# Mutational analysis of an antibody Fv against a DUF1311 domain-containing protein

The target was a bacterial DUF1311 domain-containing protein, with the sequence: MRKLLFLLLLFPIFSVRAAEPEILCPGQNTVEMRWCASKGLEESRRALKEQLPQEILEKWEQVTKDVCSVAHAPYREGTIYPQMVVGCDDRLNRVLLEEFRRLGS

The starting Fv, numbered sequentially along each chain, was: VH: QVQLVQSGAEVKKPGASVKVSCKASGYTFTNYNINWVRQATGQGLEWMGWIYPKTGLTGYAQKFQGRVTMTRNTSISTAYMELSSLRSEDTAVYYCARSLSEDGILIFAYWGQGTTVTVSS VL: QSVLTQPPSVSAAPGQKVTISCSGSSSNIGDFAVSWYQQLPGTAPKLLIYDNNKRPSGIPDRFSGSKSGTSATLGITGLQTGDEADYYCGTEDGFAKPIWVFGGGTKLTVL

Co-folded model of the target and the binder:
């Protein structure tokens, strides 16, 4: 008589997450605009991490934040200022990424 | 006229979860952020995060990331804060607060009465 | 501890003036508007000052706010015994994402 070996079904541990909200960027209000700008910056920052050593990336990010803060200083007291600076950072990152693309990186 | 009415006091054991509700009235619920702030006895205010009810977008303080979930039910104008893996340090009064305006998303203009959560071993 | 530093306590006599400081950094107070909250004993906090120096409706003009560099100051003139409370500053500290921080709080005693 062959005893059937009990097969232990190991279910993978998975996280059940709520689906991310669908937002049409650049957004229509302060919350949506800040969300969209943040997502854009996350994407370009992730791409730069693949091209730059961490120390250089940190220097780049500090300088670009300072430059974008100066460029948008007239809006510093306004509710749009944070997303303007984040959008500026994201655009600068993408200009740098284009330079790497030209070099065949 | 703006009112935020929170659920009643809770007593929990370590390792459990708690879900506090915040029912809003007197304004268009979906248009204004709801923030959650807690305060342990004799301690300062501690910001936990925000939810934007129109979309369900959230932002959490790093300290609570992975333990806190903020949700809402727009049909009953109610926001929720759930904190899991409770420990004695989570004993506090939990407040909900509405933003001042659609643009002043982190200016806490209207406050609920608070909900006491006690975590006892 | 708290990213924003406030004195733990201040005191003054009725009718006097007091200031409460809030020290931060370029990543918070330096970049973002400051708000102040009053918490009377046994009550929820109340908004006193927003956008550095603006008062919501119903807040008397003896409460004032200012910001210079990475520091903010709450001023209270004509002190009343009813001003005895805890006072908290707060601002953003997450440039890419909206992240808030409070100061540690200041207990005002009116003697």
């Amino acid at each position: 008589m062959r005893k059937l070996l009990f097969l232990l079904l190991l279910f993978p541990i998975f996280s059940v997450r709520a689906a991310e909200p669908e937002i049409l960027c650049p957004g229509q209000n302060t919350v949506e605009m800040r969300w969209c700008a943040s997502k854009g910056l996350e994407e370009s920052r992730r791409a730069l991490k693949e091209q730059l050593p961490q120390e250089i990336l940190e220097k780049w990010e500090q300088v670009t934040k300072d430059v974008c803060s100066v460029a948008h200083a007239p809006y510093r007291e306004g509710t749009i200022y944070p997303q303007m600076v984040v959008g500026c950072d994201d655009r600068l990152n993408r200009v740098l990424l284009e330079e790497f693309r030209r070099l065949g990186s | 006229q703006v009112q935020l009415v929170q659920s009643g006091a809770e007593v929990k054991k370590p390792g459990a979860s708690v879900k506090v509700s915040c029912k809003a009235s007197g304004y268009t619920f979906t248009n204004y952020n709801i923030n959650w702030v807690r305060q342990a006895t004799g301690q300062g205010l501690e910001w936990m995060g925000w939810i934007y009810p129109k979309t369900g977008l959230t932002g959490y303080a790093q300290k609570f990331q992975g333990r806190v979930t903020m949700t809402r039910n727009t049909s009953i104008s109610t926001a929720y804060m759930e904190l899991s893996s409770l420990r004695s340090e989570d004993t506090a009064v939990y407040y909900c607060a509405r933003s001042l305006s659609e643009d002043g998303i982190l200016i806490f203009a209207y406050w609920g009465q608070g909900t006491t959560v006690t975590v006892s071993s | 501890q708290s990213v924003l530093t406030q004195p733990p306590s201040v005191s003054a006599a009725p009718g006097q003036k007091v200031t409460i400081s809030c020290s931060g950094s370029s990543s918070n107070i330096g970049d973002f508007a400051v708000s102040w909250y009053q918490q009377l004993p046994g009550t929820a906090p109340k908004l006193l000052i927003y956008d550095n120096n603006k008062r919501p409706s119903g807040i008397p003009d003896r409460f004032s706010g200012s910001k210079s560099g990475t520091s903010a100051t709450l001023g209270i003139t004509g002190l009343q015994t009813g001003d005895e409370a805890d006072y908290y500053c707060g601002t953003e500290d997450g440039f890419a994402k909206p992240i808030w921080v409070f100061g540690g709080g200041t207990k005002l005693t009116v003697l």

All structures and binding changes described here were predicted by computation rather than measured.

1. It seemed that light-chain F95Y, placed in the starting design, was inconsequential for predicted binding. Tyrosine lay against target Lys65 as phenylalanine had, suggesting that the ring mattered more than the added hydroxyl, although heavy-chain Trp50 lost contact with target Val31. The starting sequence remained the working design.

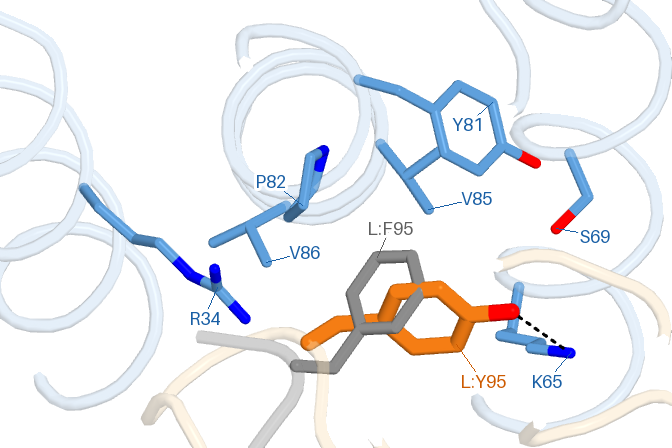
Light-chain F95Y near target Lys65, Tyr81 and Val85, with the old side chain gray, the new one orange and target residues blue. In every panel, a dashed line is a polar contact in that particular model; the text counts only contacts that most of the models share.

2. When the binder took on light-chain A33L, its predicted engagement with the target was enhanced. Alanine had made no stable contact, whereas leucine reached target Glu77, a loop residue. The longer side chain probably filled space beside the aliphatic part of the glutamate. The mutation entered the working design.

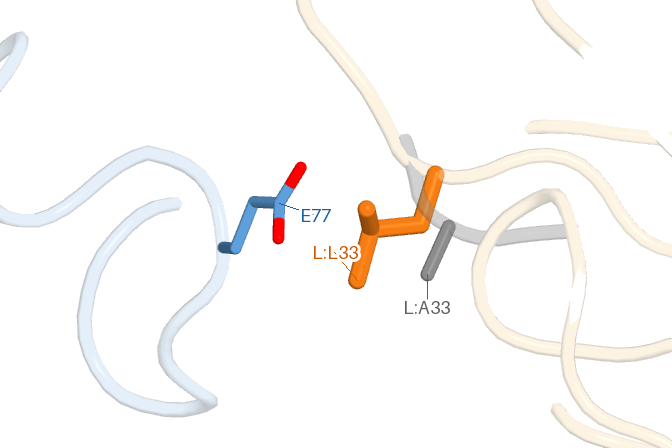
Light-chain A33L beside target Glu77.

3. With light-chain S26Y/D31L/F95N, predicted affinity fell far below that of the working design, and the set was discarded. The complex could not be modelled reliably. Previously, Ser26 had only grazed target Lys65, while Phe95 rested against target Glu61, Gln62 and Lys65. Asp31 had formed salt bridges with target Lys65 and Arg76 and hydrogen bonds with target Ser69 and Tyr81. Leucine cannot sustain that polar network, a plausible cause of the loss, but the mutations were not tested separately.

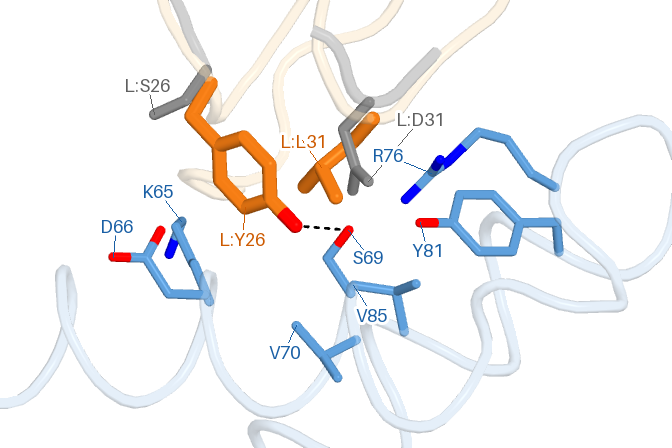
Light-chain S26Y/D31L with target Lys65, Ser69, Arg76 and Tyr81.

4. The effect of light-chain E92Y was a large reduction in predicted engagement, and the working design stood. Glu92 had formed a salt bridge with Arg34 on a target helix, and the variant yielded no dependable binding geometry. Loss of the negative charge, the bulk of the ring, or both may have been responsible.

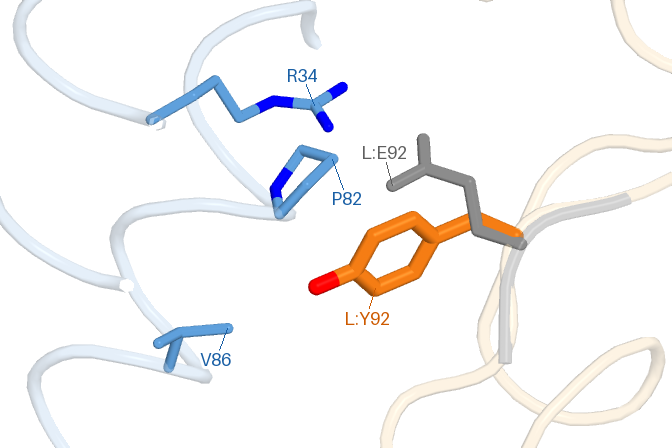
Light-chain E92Y laid onto the earlier design's pose, with target Arg34, Pro82 and Val86.

5. Light-chain F32Y appeared to make little difference to predicted binding and was not adopted. Either ring sat against target Tyr81 and Pro82. Aromatic faces pair well with proline and with other aromatic rings, and the hydroxyl apparently added little.

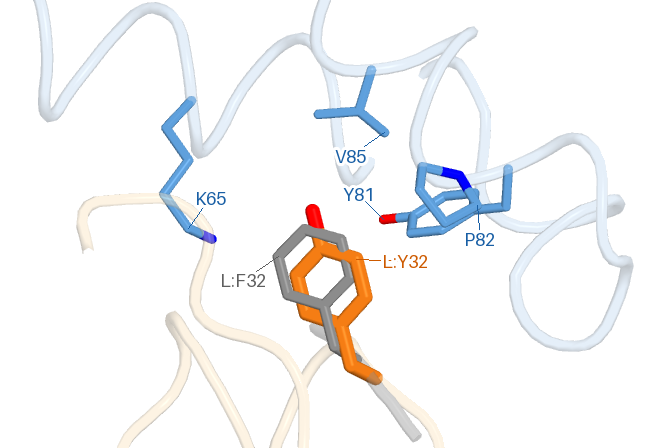
Light-chain F32Y with target Lys65, Tyr81, Pro82 and Val85.

6. Once the binder carried heavy-chain T55K, its engagement was predicted to improve. Threonine had contacted target Pro21, whereas lysine lay along target Ile23 and formed a salt bridge with target Glu32. Lysine probably suited this site because it offers both a hydrocarbon stem for the nonpolar loop and a positive tip for the nearby acid. It was carried forward.

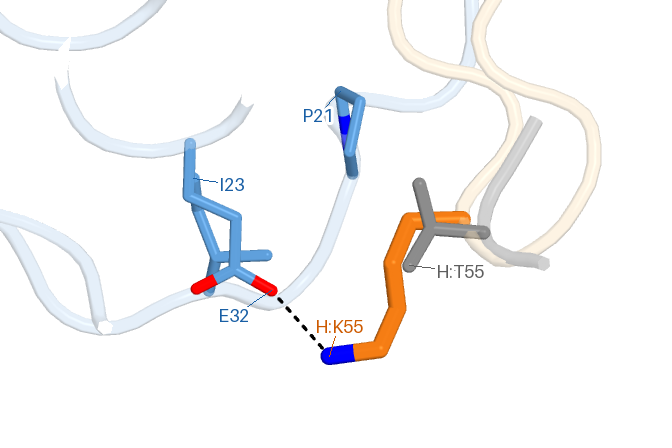
Heavy-chain T55K with target Pro21, Ile23 and Glu32.

7. Relative to the working design, light-chain S26T neither raised nor lowered predicted affinity. Serine had brushed target Asp66, and threonine came just within reach of target Lys65. A conservative exchange at the rim of the interface presumably had little to alter, and serine was retained.

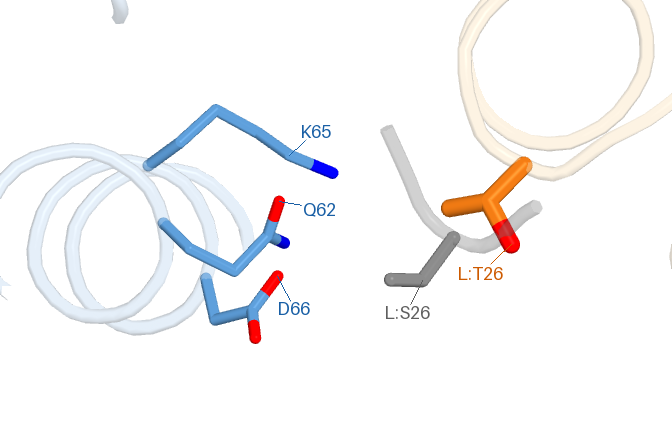
Light-chain S26T with target Gln62, Lys65 and Asp66.

8. The combined effect of heavy-chain Y52Q/L57W and light-chain F95N was a steep drop in predicted engagement, and none was kept. Heavy-chain Tyr52 had hydrogen-bonded to target Asn29 and covered target Val31, while Leu57 had nestled among target Pro21, Ile23, Glu32 and Trp35. Light-chain Phe95 had leaned on target Glu61, Gln62 and Lys65. Because the variant could not be placed on the target with confidence, its contacts were unknown, and any of the mutations might have contributed.

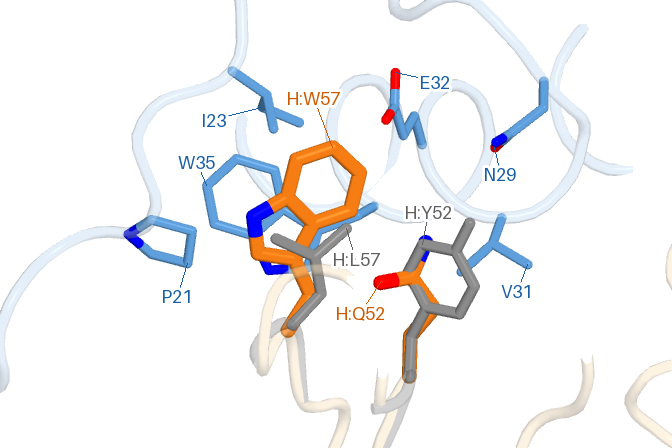
Heavy-chain Y52Q/L57W laid onto the earlier design's pose, with target Ile23, Asn29, Val31 and Trp35.

9. It seemed that heavy-chain E102P/G104E with light-chain K97P was favorable to predicted binding, and all three joined the working design. In the light chain, Lys97 had scarcely reached target Arg45, whereas Pro97 settled against target Val86 and the Phe95 backbone gained a hydrogen bond to that arginine. In the heavy chain, position 102 exchanged a glancing contact with target Thr30 for one with Val31, and Glu104 skimmed target Thr79 where glycine had lacked a steady partner. Heavy-chain Asp103 lost its contacts with target Thr30 and Thr79. New nonpolar packing and removal of a positive charge near target Arg45 could explain the gain, but no single mutation could be credited.

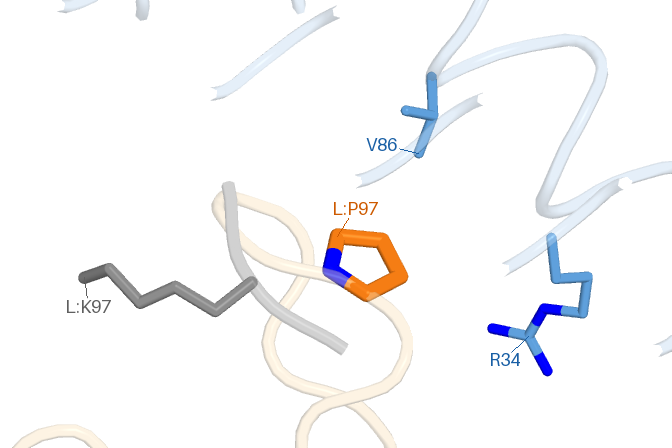
Light-chain K97P, with the old binder laid onto the new pose, beside target Arg34 and Val86.

10. When the binder took on heavy-chain K55V, its predicted engagement was impaired. Valine contacted target Pro21 as well as Ile23, but the salt bridge to target Glu32 disappeared. A restored hydrogen bond from heavy-chain Asp103 to target Thr30 did not compensate. Since lysine had outperformed both threonine and valine, its reach and charge probably mattered, and it stayed.

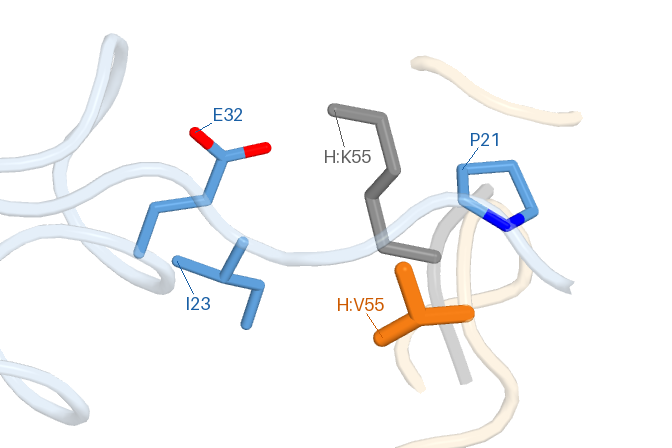
Heavy-chain K55V with target Pro21, Ile23 and Glu32.

11. With heavy-chain Y52W/L57Y and light-chain P97L, predicted affinity was greatly lowered, and the working design was unchanged. The binder shifted on the target. Heavy-chain Trp52 touched target Asn29, Val31 and Glu32, hydrogen-bonding to Glu32 instead of Asn29, while Tyr57 kept target Glu32 and Trp35 but lost Pro21 and Ile23. Light-chain Leu97 left target Val86 and only grazed target Trp35 and Ser38. Some packing was gained elsewhere, but hydrogen bonds from heavy-chain Thr58 to target Trp35 and from light-chain Asp31 to target Ser69 vanished. The larger side chains may together have displaced a close fit.

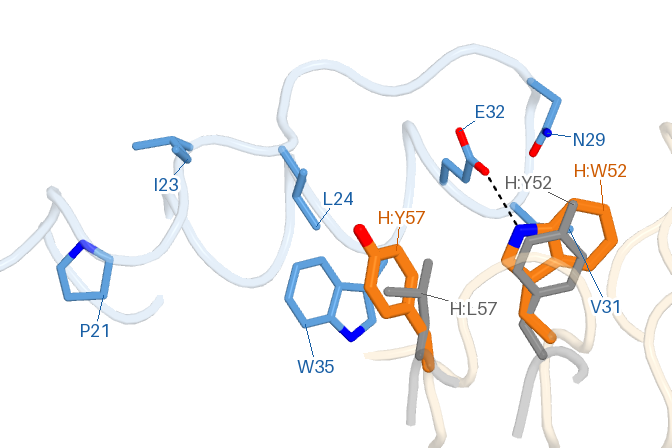
Heavy-chain Y52W/L57Y with target Pro21, Ile23, Asn29, Val31, Glu32 and Trp35.

12. The effect of heavy-chain E104N with light-chain E92W/P97S was a sharp reduction in predicted engagement, and the set was rejected. No trustworthy complex emerged. Heavy-chain Glu104 had made only marginal contact with target Thr79, whereas light-chain Pro97 had rested on target Val86 and Glu92 had paired with target Arg34. By analogy with E92Y, replacing that acid with a ring might have sufficed, although the other mutations could have contributed.

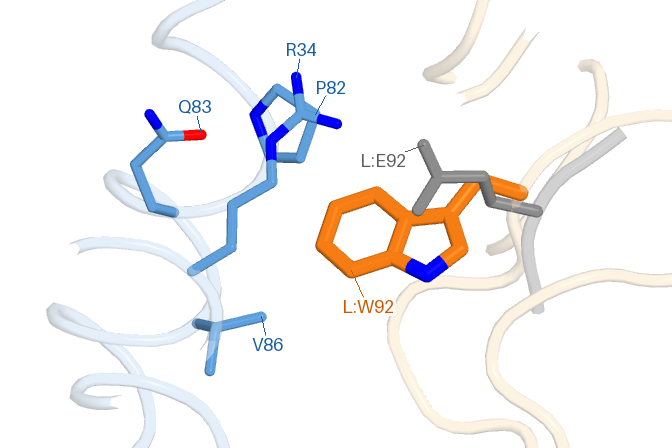
Light-chain E92W with target Arg34, Pro82, Gln83 and Val86.

13. Heavy-chain Y52I, placed in the working design, appeared strongly unfavorable to predicted binding and was not kept. Isoleucine still met target Val31 but could not hydrogen-bond to target Asn29. Heavy-chain Asn33 and Trp50 also lost target Val31, and heavy-chain Leu57 lost target Glu32. Hydrophobicity alone seemed insufficient, and tyrosine may have helped to seat its neighbors.

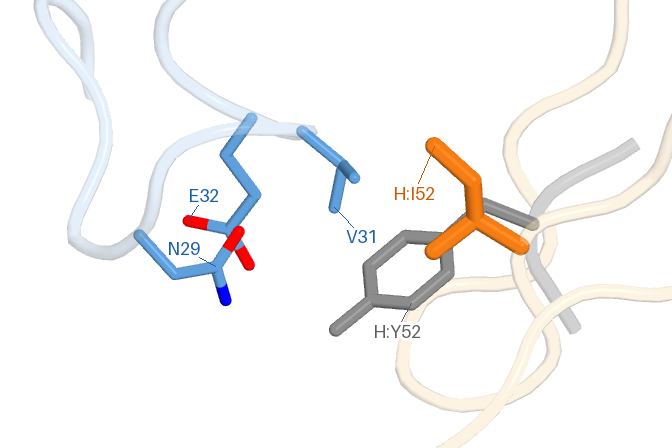
Heavy-chain Y52I with target Asn29, Val31 and Glu32.

14. When the binder took on heavy-chain T58S, its predicted engagement was preserved. Both residues hydrogen-bonded to target Trp35 through the backbone, which probably explained why removing a methyl group mattered little. The working design kept threonine.

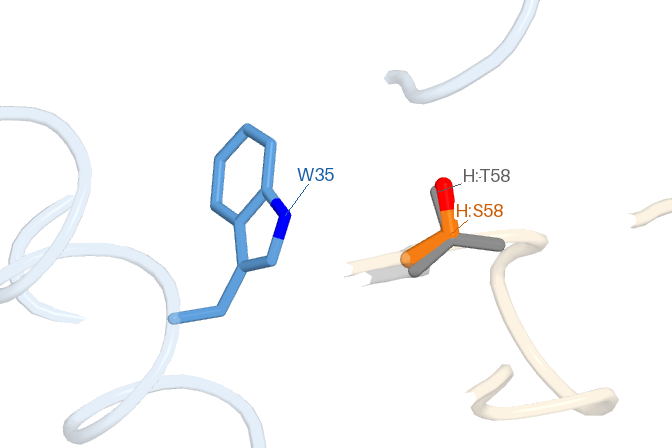
Heavy-chain T58S beside target Trp35.

15. Relative to the working design, heavy-chain Y52D greatly lowered predicted affinity and was discarded. Where tyrosine had engaged target Asn29 and Val31, aspartate merely brushed the former, and the binder shifted. Heavy-chain Asn33, Trp50 and Leu57 lost target Val31, Trp35 and Glu32, respectively, and new contacts with target Thr30, Glu77 and Thr79 did not compensate. A short acid apparently supplied neither the reach nor the surface of tyrosine.

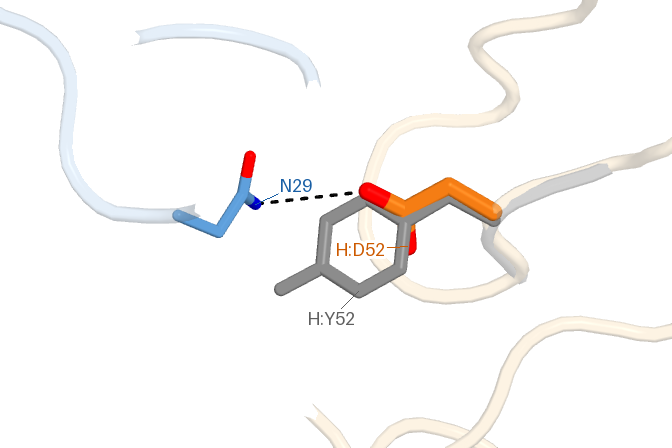
Heavy-chain Y52D, with the old binder laid onto the new pose, beside target Asn29.

The best design overall was that of trial 9, carrying heavy-chain T55K/E102P/G104E and light-chain A33L/K97P. Its interface was modelled with confidence, and its predicted binding far exceeded that of the starting Fv.

Its sequence was: VH: QVQLVQSGAEVKKPGASVKVSCKASGYTFTNYNINWVRQATGQGLEWMGWIYPKKGLTGYAQKFQGRVTMTRNTSISTAYMELSSLRSEDTAVYYCARSLSPDEILIFAYWGQGTTVTVSS VL: QSVLTQPPSVSAAPGQKVTISCSGSSSNIGDFLVSWYQQLPGTAPKLLIYDNNKRPSGIPDRFSGSKSGTSATLGITGLQTGDEADYYCGTEDGFAPPIWVFGGGTKLTVL

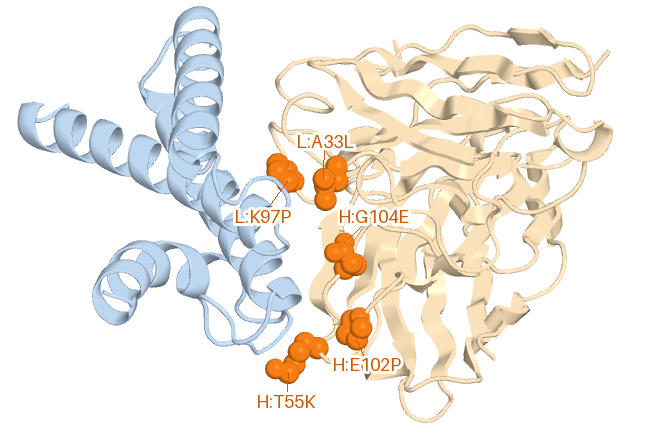
The whole final complex, with the target pale blue, the binder pale orange and side chains that differ from the start as orange spheres.

In the heavy chain, the predictions favored tyrosine at 52, combining a ring for target Val31 with a hydrogen bond to target Asn29, and a long, positive side chain at 55 for target Ile23 and Glu32. Heavy-chain Trp50, Leu57 and Ile105 supplied the surrounding nonpolar contacts, although none was mutated alone.

In the light chain, they favored an acid at 92 opposite target Arg34 and leucine over alanine at 33 beside target Glu77. Either phenylalanine or tyrosine served at 32, against target Tyr81 and Pro82, and at 95, against target Lys65. Light-chain Asp31, facing target Ser69, Arg76 and Tyr81, and Pro97, facing target Val86, also appeared useful, but were tested only in combinations.

The predictions argued most clearly against an aliphatic or acidic replacement for heavy-chain Tyr52, a ring in place of light-chain Glu92, and changing several established contact residues at once. Conservative exchanges at the rim or at a backbone contact were tolerated but brought no predicted gain.